# Designing a minibinder for a Niveibacterium DUF3293 protein

The target is a DUF3293 domain-containing protein from Niveibacterium.

Target sequence: MISVADSTLPASLIEAYRSARYRILAPLSLTLQIDQPEPALTKLLNAHGSAAIVTAVNPGSRLLGAEENAQRLAALRRVVAEHGVAAWPARGESPLGEWPDEESLFLPGASHAFARTLAESFGQNAFVAIAHDLTPRLILLR

Starting binder: NSNAIDELEKEGAEFVRELRKLRREKGLDPDKEEDREIFREKLKKFMKEVVGMTDESIERNIEEALEDVIKKVFKQ

Backbone model:
């Protein structure tokens, strides 16, 4: 894992990822925040050990058009389904509206190694990892 | 707990189906507060009894969750 000190990402971008609201939309409607444990995840994490949030859209944080992002999200859903991993709709949101909402997937039960591979294959700078401590952690890929 | 994911997915789908049925039977309007309150109370119950959320967690999440549910229930 790449620490903040070793990252090549701008500090402002890392802070944008950390301050984002990571919403699970269904079937479990929750807002998650980096480094803030969420007790509502207890049942899932006790049963399955890990979860992650990954997106395919806006690779490298470069805004793409809606159609291309929809195609990228569809591709991510296909890969996740091919591996037998559940995917629930999720969305990253800026707390002050500084950037547009970003569609993503919450992957209950996904290993962090699998999530890392997904995030890398879709050109992402980071993903969110959640373990038994119920705390979303930002994992930097660059 | 071997299928907690599958159970939540099933329960969530059933919840939305029940709300869509209720909308149709009573002609509910998403812009009327009285009608939104019906959905809010059912959603709180789902969050507590099915998801297992604490009252504190429900209070933090309920209004955004309600908007998400309303979109799903009234989506054509």
């Amino acid at each position: 894992m790449i620490s903040v000190a070793d990252s090549t990402l701008p500090a402002s971008l890392i802070e944008a990822y950390r301050s984002a609201r990571y919403r699970i939309l269904a079937p479990l409607s929750l807002t998650l925040q980096i480094d803030q444990p969420e007790p509502a995840l207890t049942k899932l994490l006790n049963a399955h050990g890990s979860a992650a949030i990954v997106t395919a859209v806006n690779p490298g944080s470069r805004l793409l058009g809606a159609e291309e992002n929809a195609q990228r999200l569809a591709a991510l859903r296909r890969v996740v389904a091919e591996h037998g991993v559940a995917a629930w709709p999720a969305r990253g949101e800026s707390p002050l509206g500084e950037w547009p909402d970003e569609e993503s997937l919450f992957l209950p039960g996904a290993s962090h190694a699998f999530a890392r591979t997904l995030a890398e294959s879709f050109g992402q700078n980071a993903f969110v990892a959640i373990a038994h401590d119920l705390t979303p952690r930002l994992i930097l890929l660059r | 707990n071997s299928n907690a994911i599958d159970e939540l997915e099933k329960e969530g789908a059933e919840f939305v189906r029940e709300l869509r049925k209720l909308r149709r039977e009573k002609g509910l309007d998403p812009d009327k507060e009285e009608d939104r309150e019906i959905f809010r109370e059912k959603l709180k119950k789902f969050m507590k009894e099915v998801v297992g959320m604490t009252d504190e967690s429900i209070e933090r999440n309920i209004e955004e969750a309600l908007e998400d549910v309303i979109k799903k229930v009234f989506k054509q």

All structures and effects on binding described here are computed, and none has been tested experimentally.

## Val69→Tyr

Problem: What does Val69→Tyr, in the binder's third helix, do to binding?

Solution: Predicted affinity increases, making this variant the running best. Valine has no stable target contact, whereas tyrosine hydrogen-bonds to the backbone of target Pro27. Binder Ile5 also gains a backbone hydrogen bond to target His48, so the benefit need not be local.

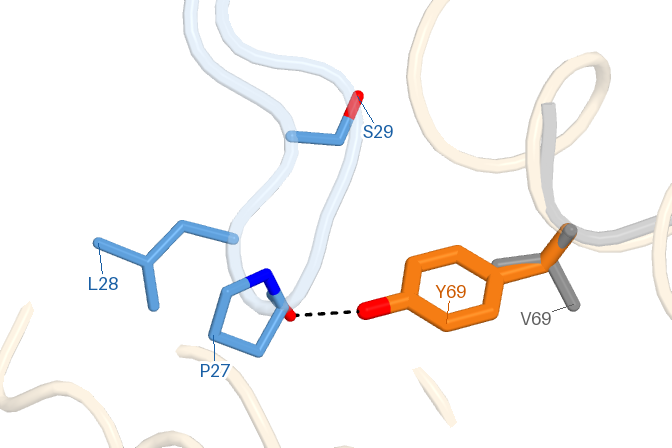
Val69→Tyr near target Pro27, Leu28 and Ser29, with the old side chain gray, the new one orange and target residues blue. Only one of the repeated predictions is pictured each time, with dashes for its possible hydrogen bonds; a bond that most other predictions lack is treated as absent in the text.

## Tyr69→Leu

Problem: How does Tyr69→Leu fare at the same position?

Solution: Predicted affinity holds about level, and tyrosine stays. Leucine gives up the bond to target Pro27, and binder Lys72 loses one to the backbone of target Leu25. Neither bond appears essential.

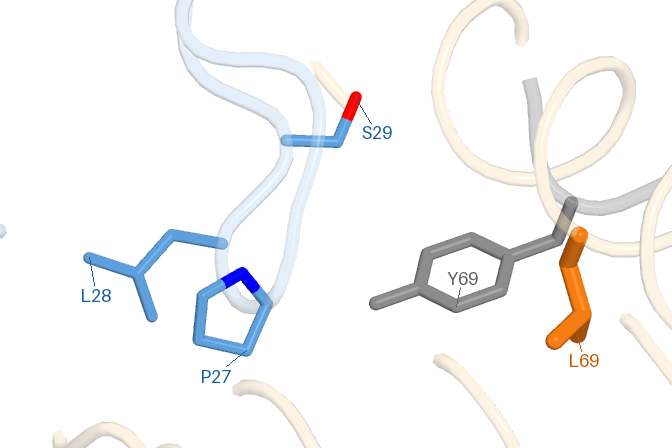
Tyr69→Leu near target Pro27, Leu28 and Ser29.

## Leu8→Ile

Problem: What happens with Leu8→Ile in the binder's first helix?

Solution: The mutation increases predicted affinity and is carried forward. Leucine rests against target Leu44 and Trp88, while isoleucine bridges Pro27 and Trp88, perhaps because its branching fits these rings better. Binder Glu7 gains a salt bridge with target Lys43, though binder Asp68 and Lys72 lose hydrogen bonds.

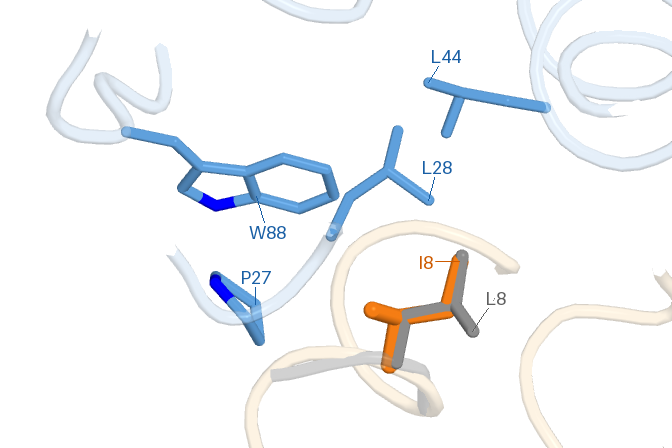
Leu8→Ile among target Pro27, Leu44 and Trp88.

## Asn61→Asp

Problem: How does the binder's third helix respond to Asn61→Asp?

Solution: Predicted affinity decreases, so asparagine remains. It packs against target Leu30 and hydrogen-bonds to the Thr31 backbone, while aspartate only grazes both. Binder Met53 and Glu64 also lose contacts. A negative charge probably sits poorly between the target's greasy Leu30 and acidic Glu38.

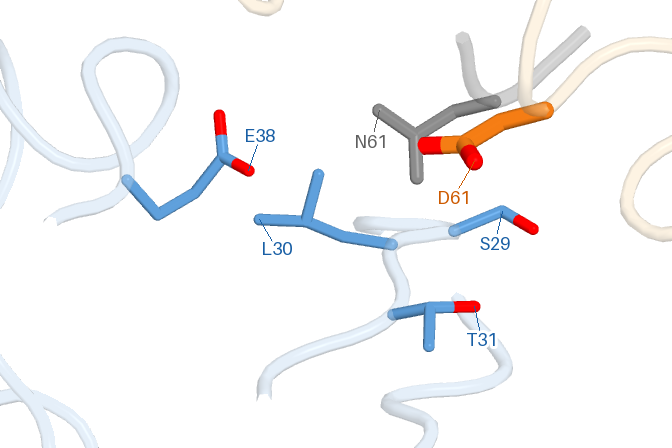
Asn61→Asp beside target Leu30, Thr31 and Glu38.

## Asp68→Gln

Problem: What follows from Asp68→Gln, farther along that helix?

Solution: Predicted affinity barely moves, and the running best stands. Salt bridges with target Arg23 and Arg91 give way to packing against Leu25, while binder Glu64 loses its links to target Arg21 and Thr31. The contacts do not explain why these losses cost so little.

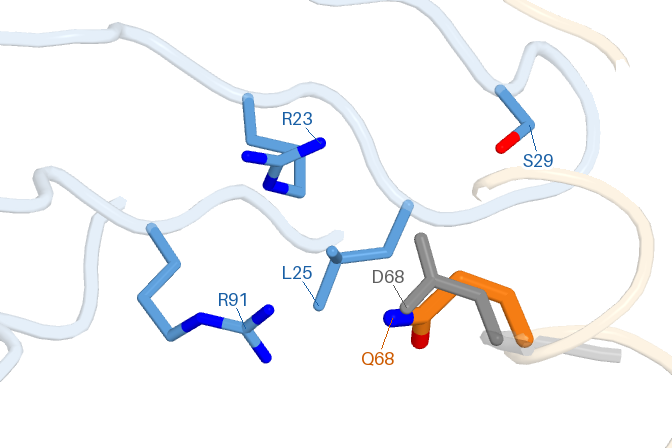
Asp68→Gln near target Arg23, Leu25 and Arg91.

## Glu9→Leu

Problem: What is the effect of Glu9→Leu in the binder's first helix?

Solution: Predicted affinity decreases sharply, and glutamate is retained. It both packs against target Trp88 and hydrogen-bonds to it. Leucine cannot make that bond and touches target Pro27 instead. Binder Ala4 and Ile5 lose their backbone bonds to target His48, suggesting that Glu9 helps position the helix.

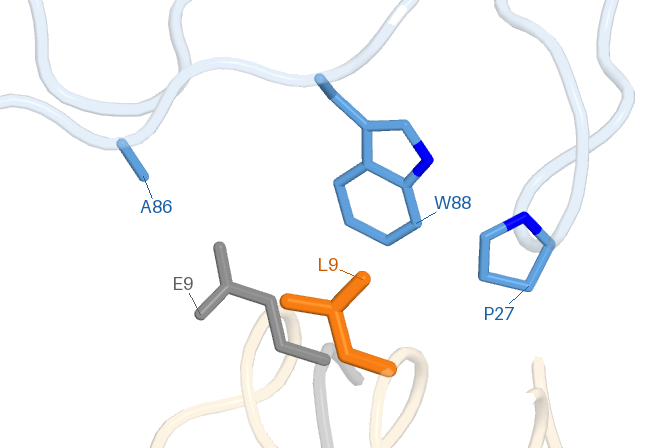
Glu9→Leu near target Pro27 and Trp88.

## Asn61→His

Problem: How does Asn61→His compare with the running best?

Solution: Predicted affinity increases, and histidine joins the design. It keeps the packing on target Leu30 and trades the Thr31 backbone bond for packing and a hydrogen bond with Glu38. Its ring can donate a hydrogen bond to that acid, plausibly an advantage over aspartate. Binder Asp68 also engages target Ser29.

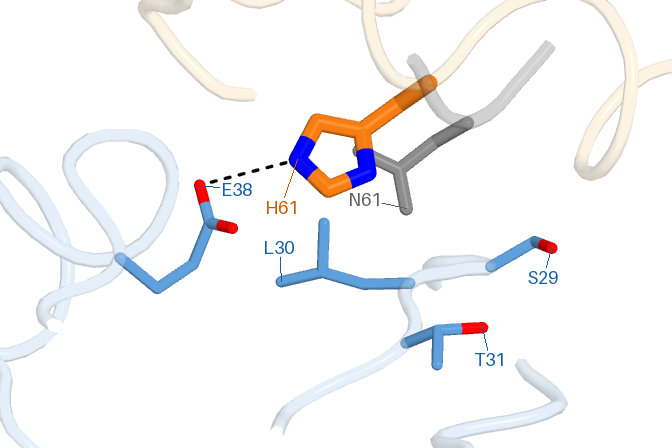
Asn61→His beside target Leu30, Thr31 and Glu38.

## Phe74→Tyr

Problem: What does Phe74→Tyr do near the binder's C-terminus?

Solution: Predicted affinity is essentially unchanged, so phenylalanine stays. Neither ring makes lasting contact with the target, which likely leaves the added hydroxyl little to do. Binder Lys72 picks up packing against target Ala26 without evident benefit.

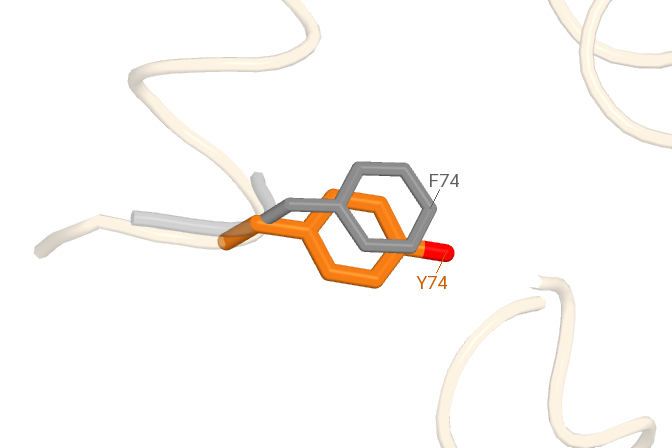
Phe74→Tyr, with no target residue close enough to draw.

## Met53→Gln

Problem: What comes of Met53→Gln, in the loop between the binder's second and third helices?

Solution: A large decrease in predicted affinity rules this variant out. Both residues lie against target Ala40, but a polar amide is probably a poorer partner for its methyl group. Binder Glu64 also loses its salt bridge with target Arg23, and binder Asp68 its packing on target Ser29.

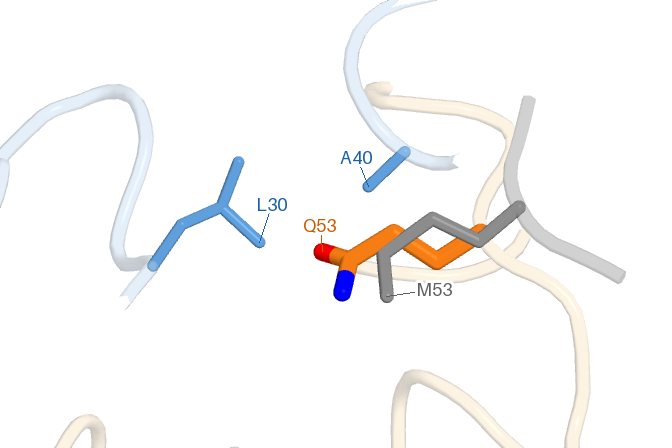
Met53→Gln near target Leu30 and Ala40.

## Val51→Arg

Problem: How does Val51→Arg play out in the binder's second helix?

Solution: Predicted affinity decreases, and valine is kept. Arginine preserves the packing against target Leu28 and adds a hydrogen bond to the Pro27 backbone. However, binder Ala4 parts from target Leu44, and binder Glu64 loses its salt bridge with target Arg23. A long, charged side chain may fit this nonpolar spot awkwardly.

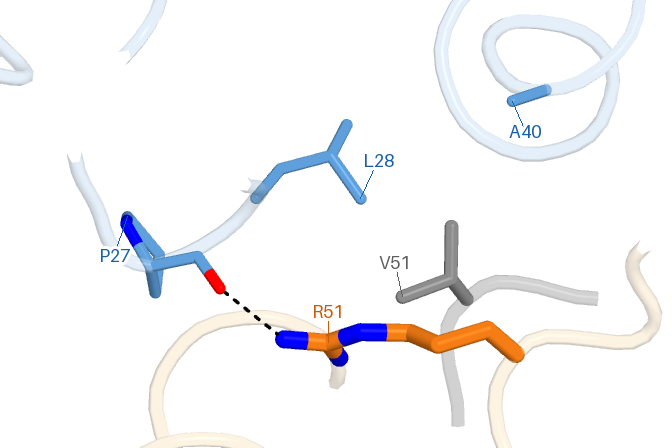
Val51→Arg beside target Pro27 and Leu28.

## Ala4→Val + Tyr69→Val

Problem: What happens when Ala4→Val + Tyr69→Val changes the binder's first and third helices together?

Solution: Predicted affinity increases, and both mutations enter the running best. Val4 keeps alanine's packing on target Lys43 and Leu44 and its backbone bond to His48, and also reaches Ala47. Restoring Val69 gives up tyrosine's contacts with target Pro27 and Ser29. Fuller packing at position 4 could contribute, but this variant cannot separate the two effects.

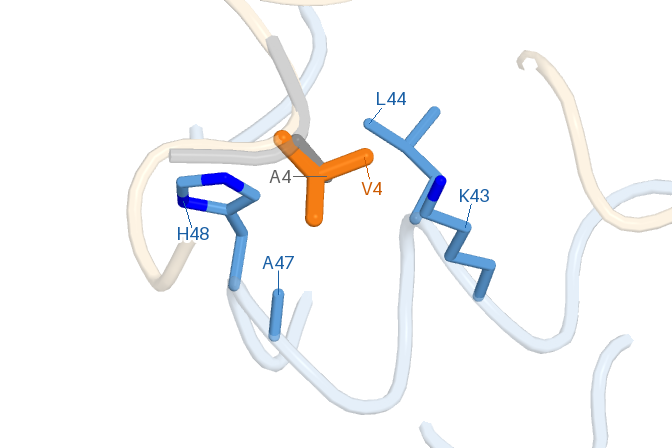
Ala4→Val among target Lys43, Leu44, Ala47 and His48.

## Met47→Phe + Ser57→Glu

Problem: What does Met47→Phe + Ser57→Glu, in the binder's second and third helices, achieve?

Solution: Predicted affinity stays about the same, and neither mutation is adopted. Phe47 reaches target Leu28, where methionine has no persistent contact. Glu57 packs against target Pro39, whereas serine only brushes Glu38 and Ala40. The effects may each be small, or they may cancel.

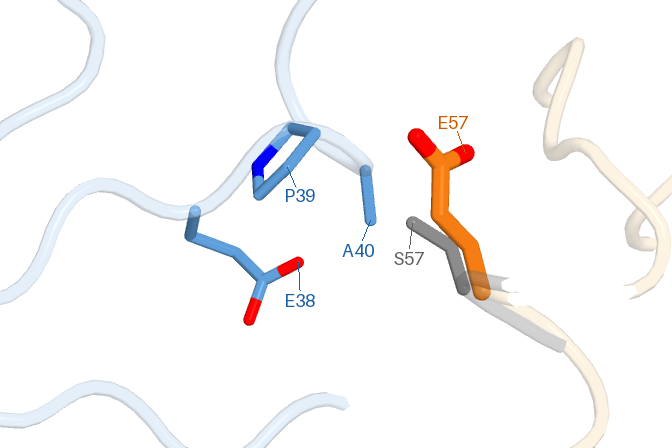
Ser57→Glu near target Glu38, Pro39 and Ala40.

## Val50→Leu

Problem: How does the binder's second helix take Val50→Leu?

Solution: This mutation decreases predicted affinity and is dropped. The backbone hydrogen bond to target Lys43 survives. Farther away, binder Met53 and His61 gain packing on target Leu30 and Thr31 respectively, while binder Glu64 loses its hold on target Arg23. The larger side chain may shift how the binder sits.

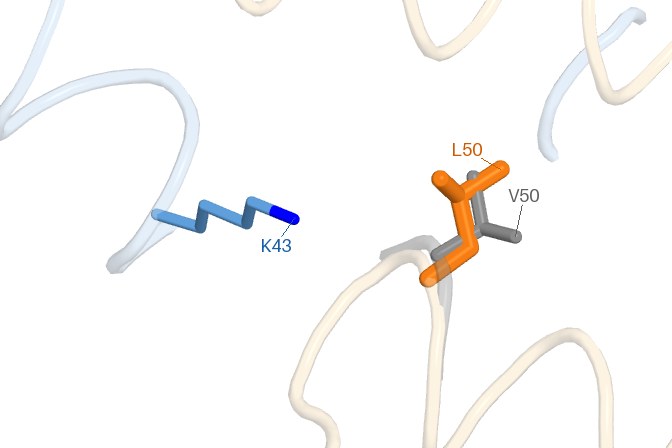
Val50→Leu beside target Lys43.

## Phe15→Leu

Problem: What results from Phe15→Leu in the binder's first helix?

Solution: There is no appreciable change in predicted affinity, and Phe15 remains. Neither side chain steadily touches the target, which may explain the tolerance. Binder Phe46 gains packing against target Pro27, to no clear effect.

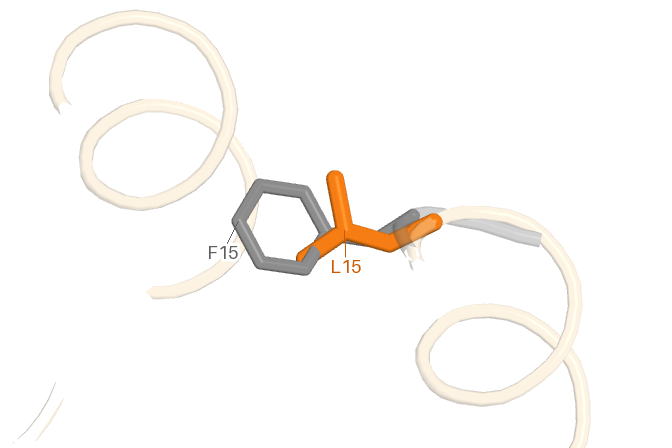
Phe15→Leu, with no target residue near enough to show.

## Ala65→Leu

Problem: What does Ala65→Leu do in the middle of the binder's third helix?

Solution: Predicted affinity decreases steeply, so alanine stays. It hardly reaches target Ser29, while leucine packs against it. Yet binder Arg60 loses its salt bridge with target Glu38, and binder His61 its packing on target Leu30. The added bulk seems to wedge the helix away.

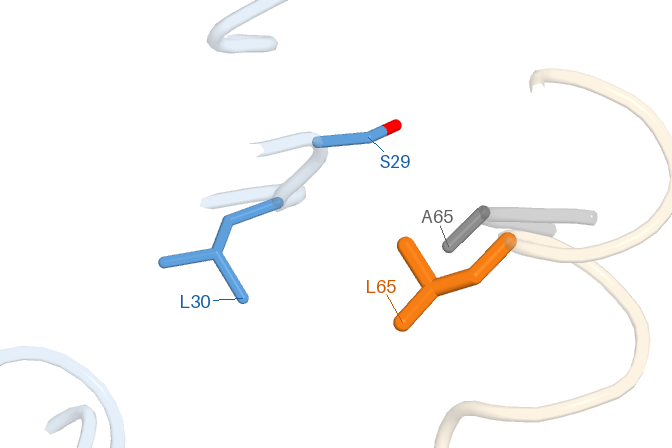
Ala65→Leu beside target Ser29 and Leu30.

## Ala65→His

Problem: How does Ala65→His behave in the same spot?

Solution: Predicted affinity again decreases greatly, and the running best is unchanged. Histidine hydrogen-bonds to target Arg23 and packs against Arg23, Ser29 and Leu30, but binder Arg60 and His61 lose the same contacts as with leucine. A similar result from polar and nonpolar replacements points to size as the cause.

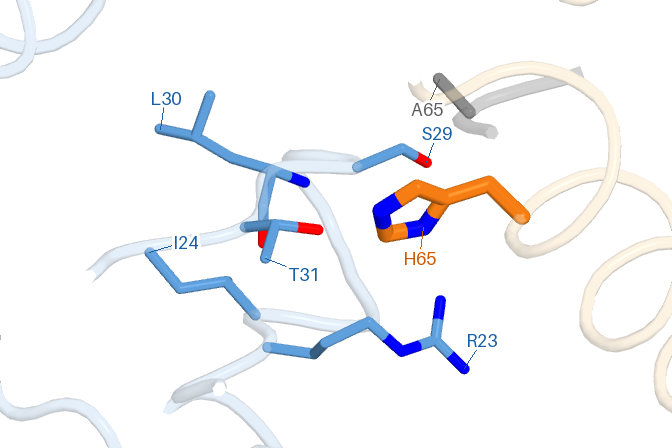
Ala65→His among target Arg23, Ser29 and Leu30.

## What this target wants from a binder

The best design overall carries Ala4→Val + Leu8→Ile + Asn61→His, with position 69 back at valine. Its predicted affinity is far higher than the starting binder's, and its interface is modeled with confidence.

Final binder: NSNVIDEIEKEGAEFVRELRKLRREKGLDPDKEEDREIFREKLKKFMKEVVGMTDESIERHIEEALEDVIKKVFKQ

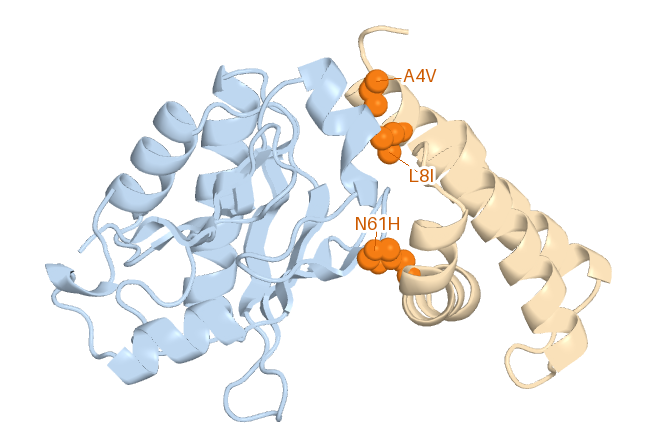
The final complex, with the target pale blue, the binder pale orange and side chains that differ from the start as orange spheres.

In the binder's first helix, the predictions favor branched nonpolar side chains: Val4 against target Lys43, Leu44 and Ala47, Ile5 against His48 and Pro108, and Ile8 against Pro27 and Trp88. Binder Glu7 pairs with target Lys43, and binder Glu9 supplies a hydrogen bond to target Trp88 that appears worth preserving.

In the second helix and following loop, they favor compact valines at 50 and 51, by target Lys43 and Leu28, and nonpolar Met53 against target Ala40.

In the third helix, they favor His61, a hydrogen-bonding ring by target Leu30 and Glu38, and a small residue at 65. Binder Arg60 pairs with target Glu38, and binder Glu64 and Asp68 with target Arg23, although position 68 tolerates glutamine.

The predictions argue against leucine at 9 or 50, arginine at 51, glutamine at 53, aspartate at 61 and bulk at 65. A new contact is a poor bargain in these models when it comes with the loss of established ones elsewhere.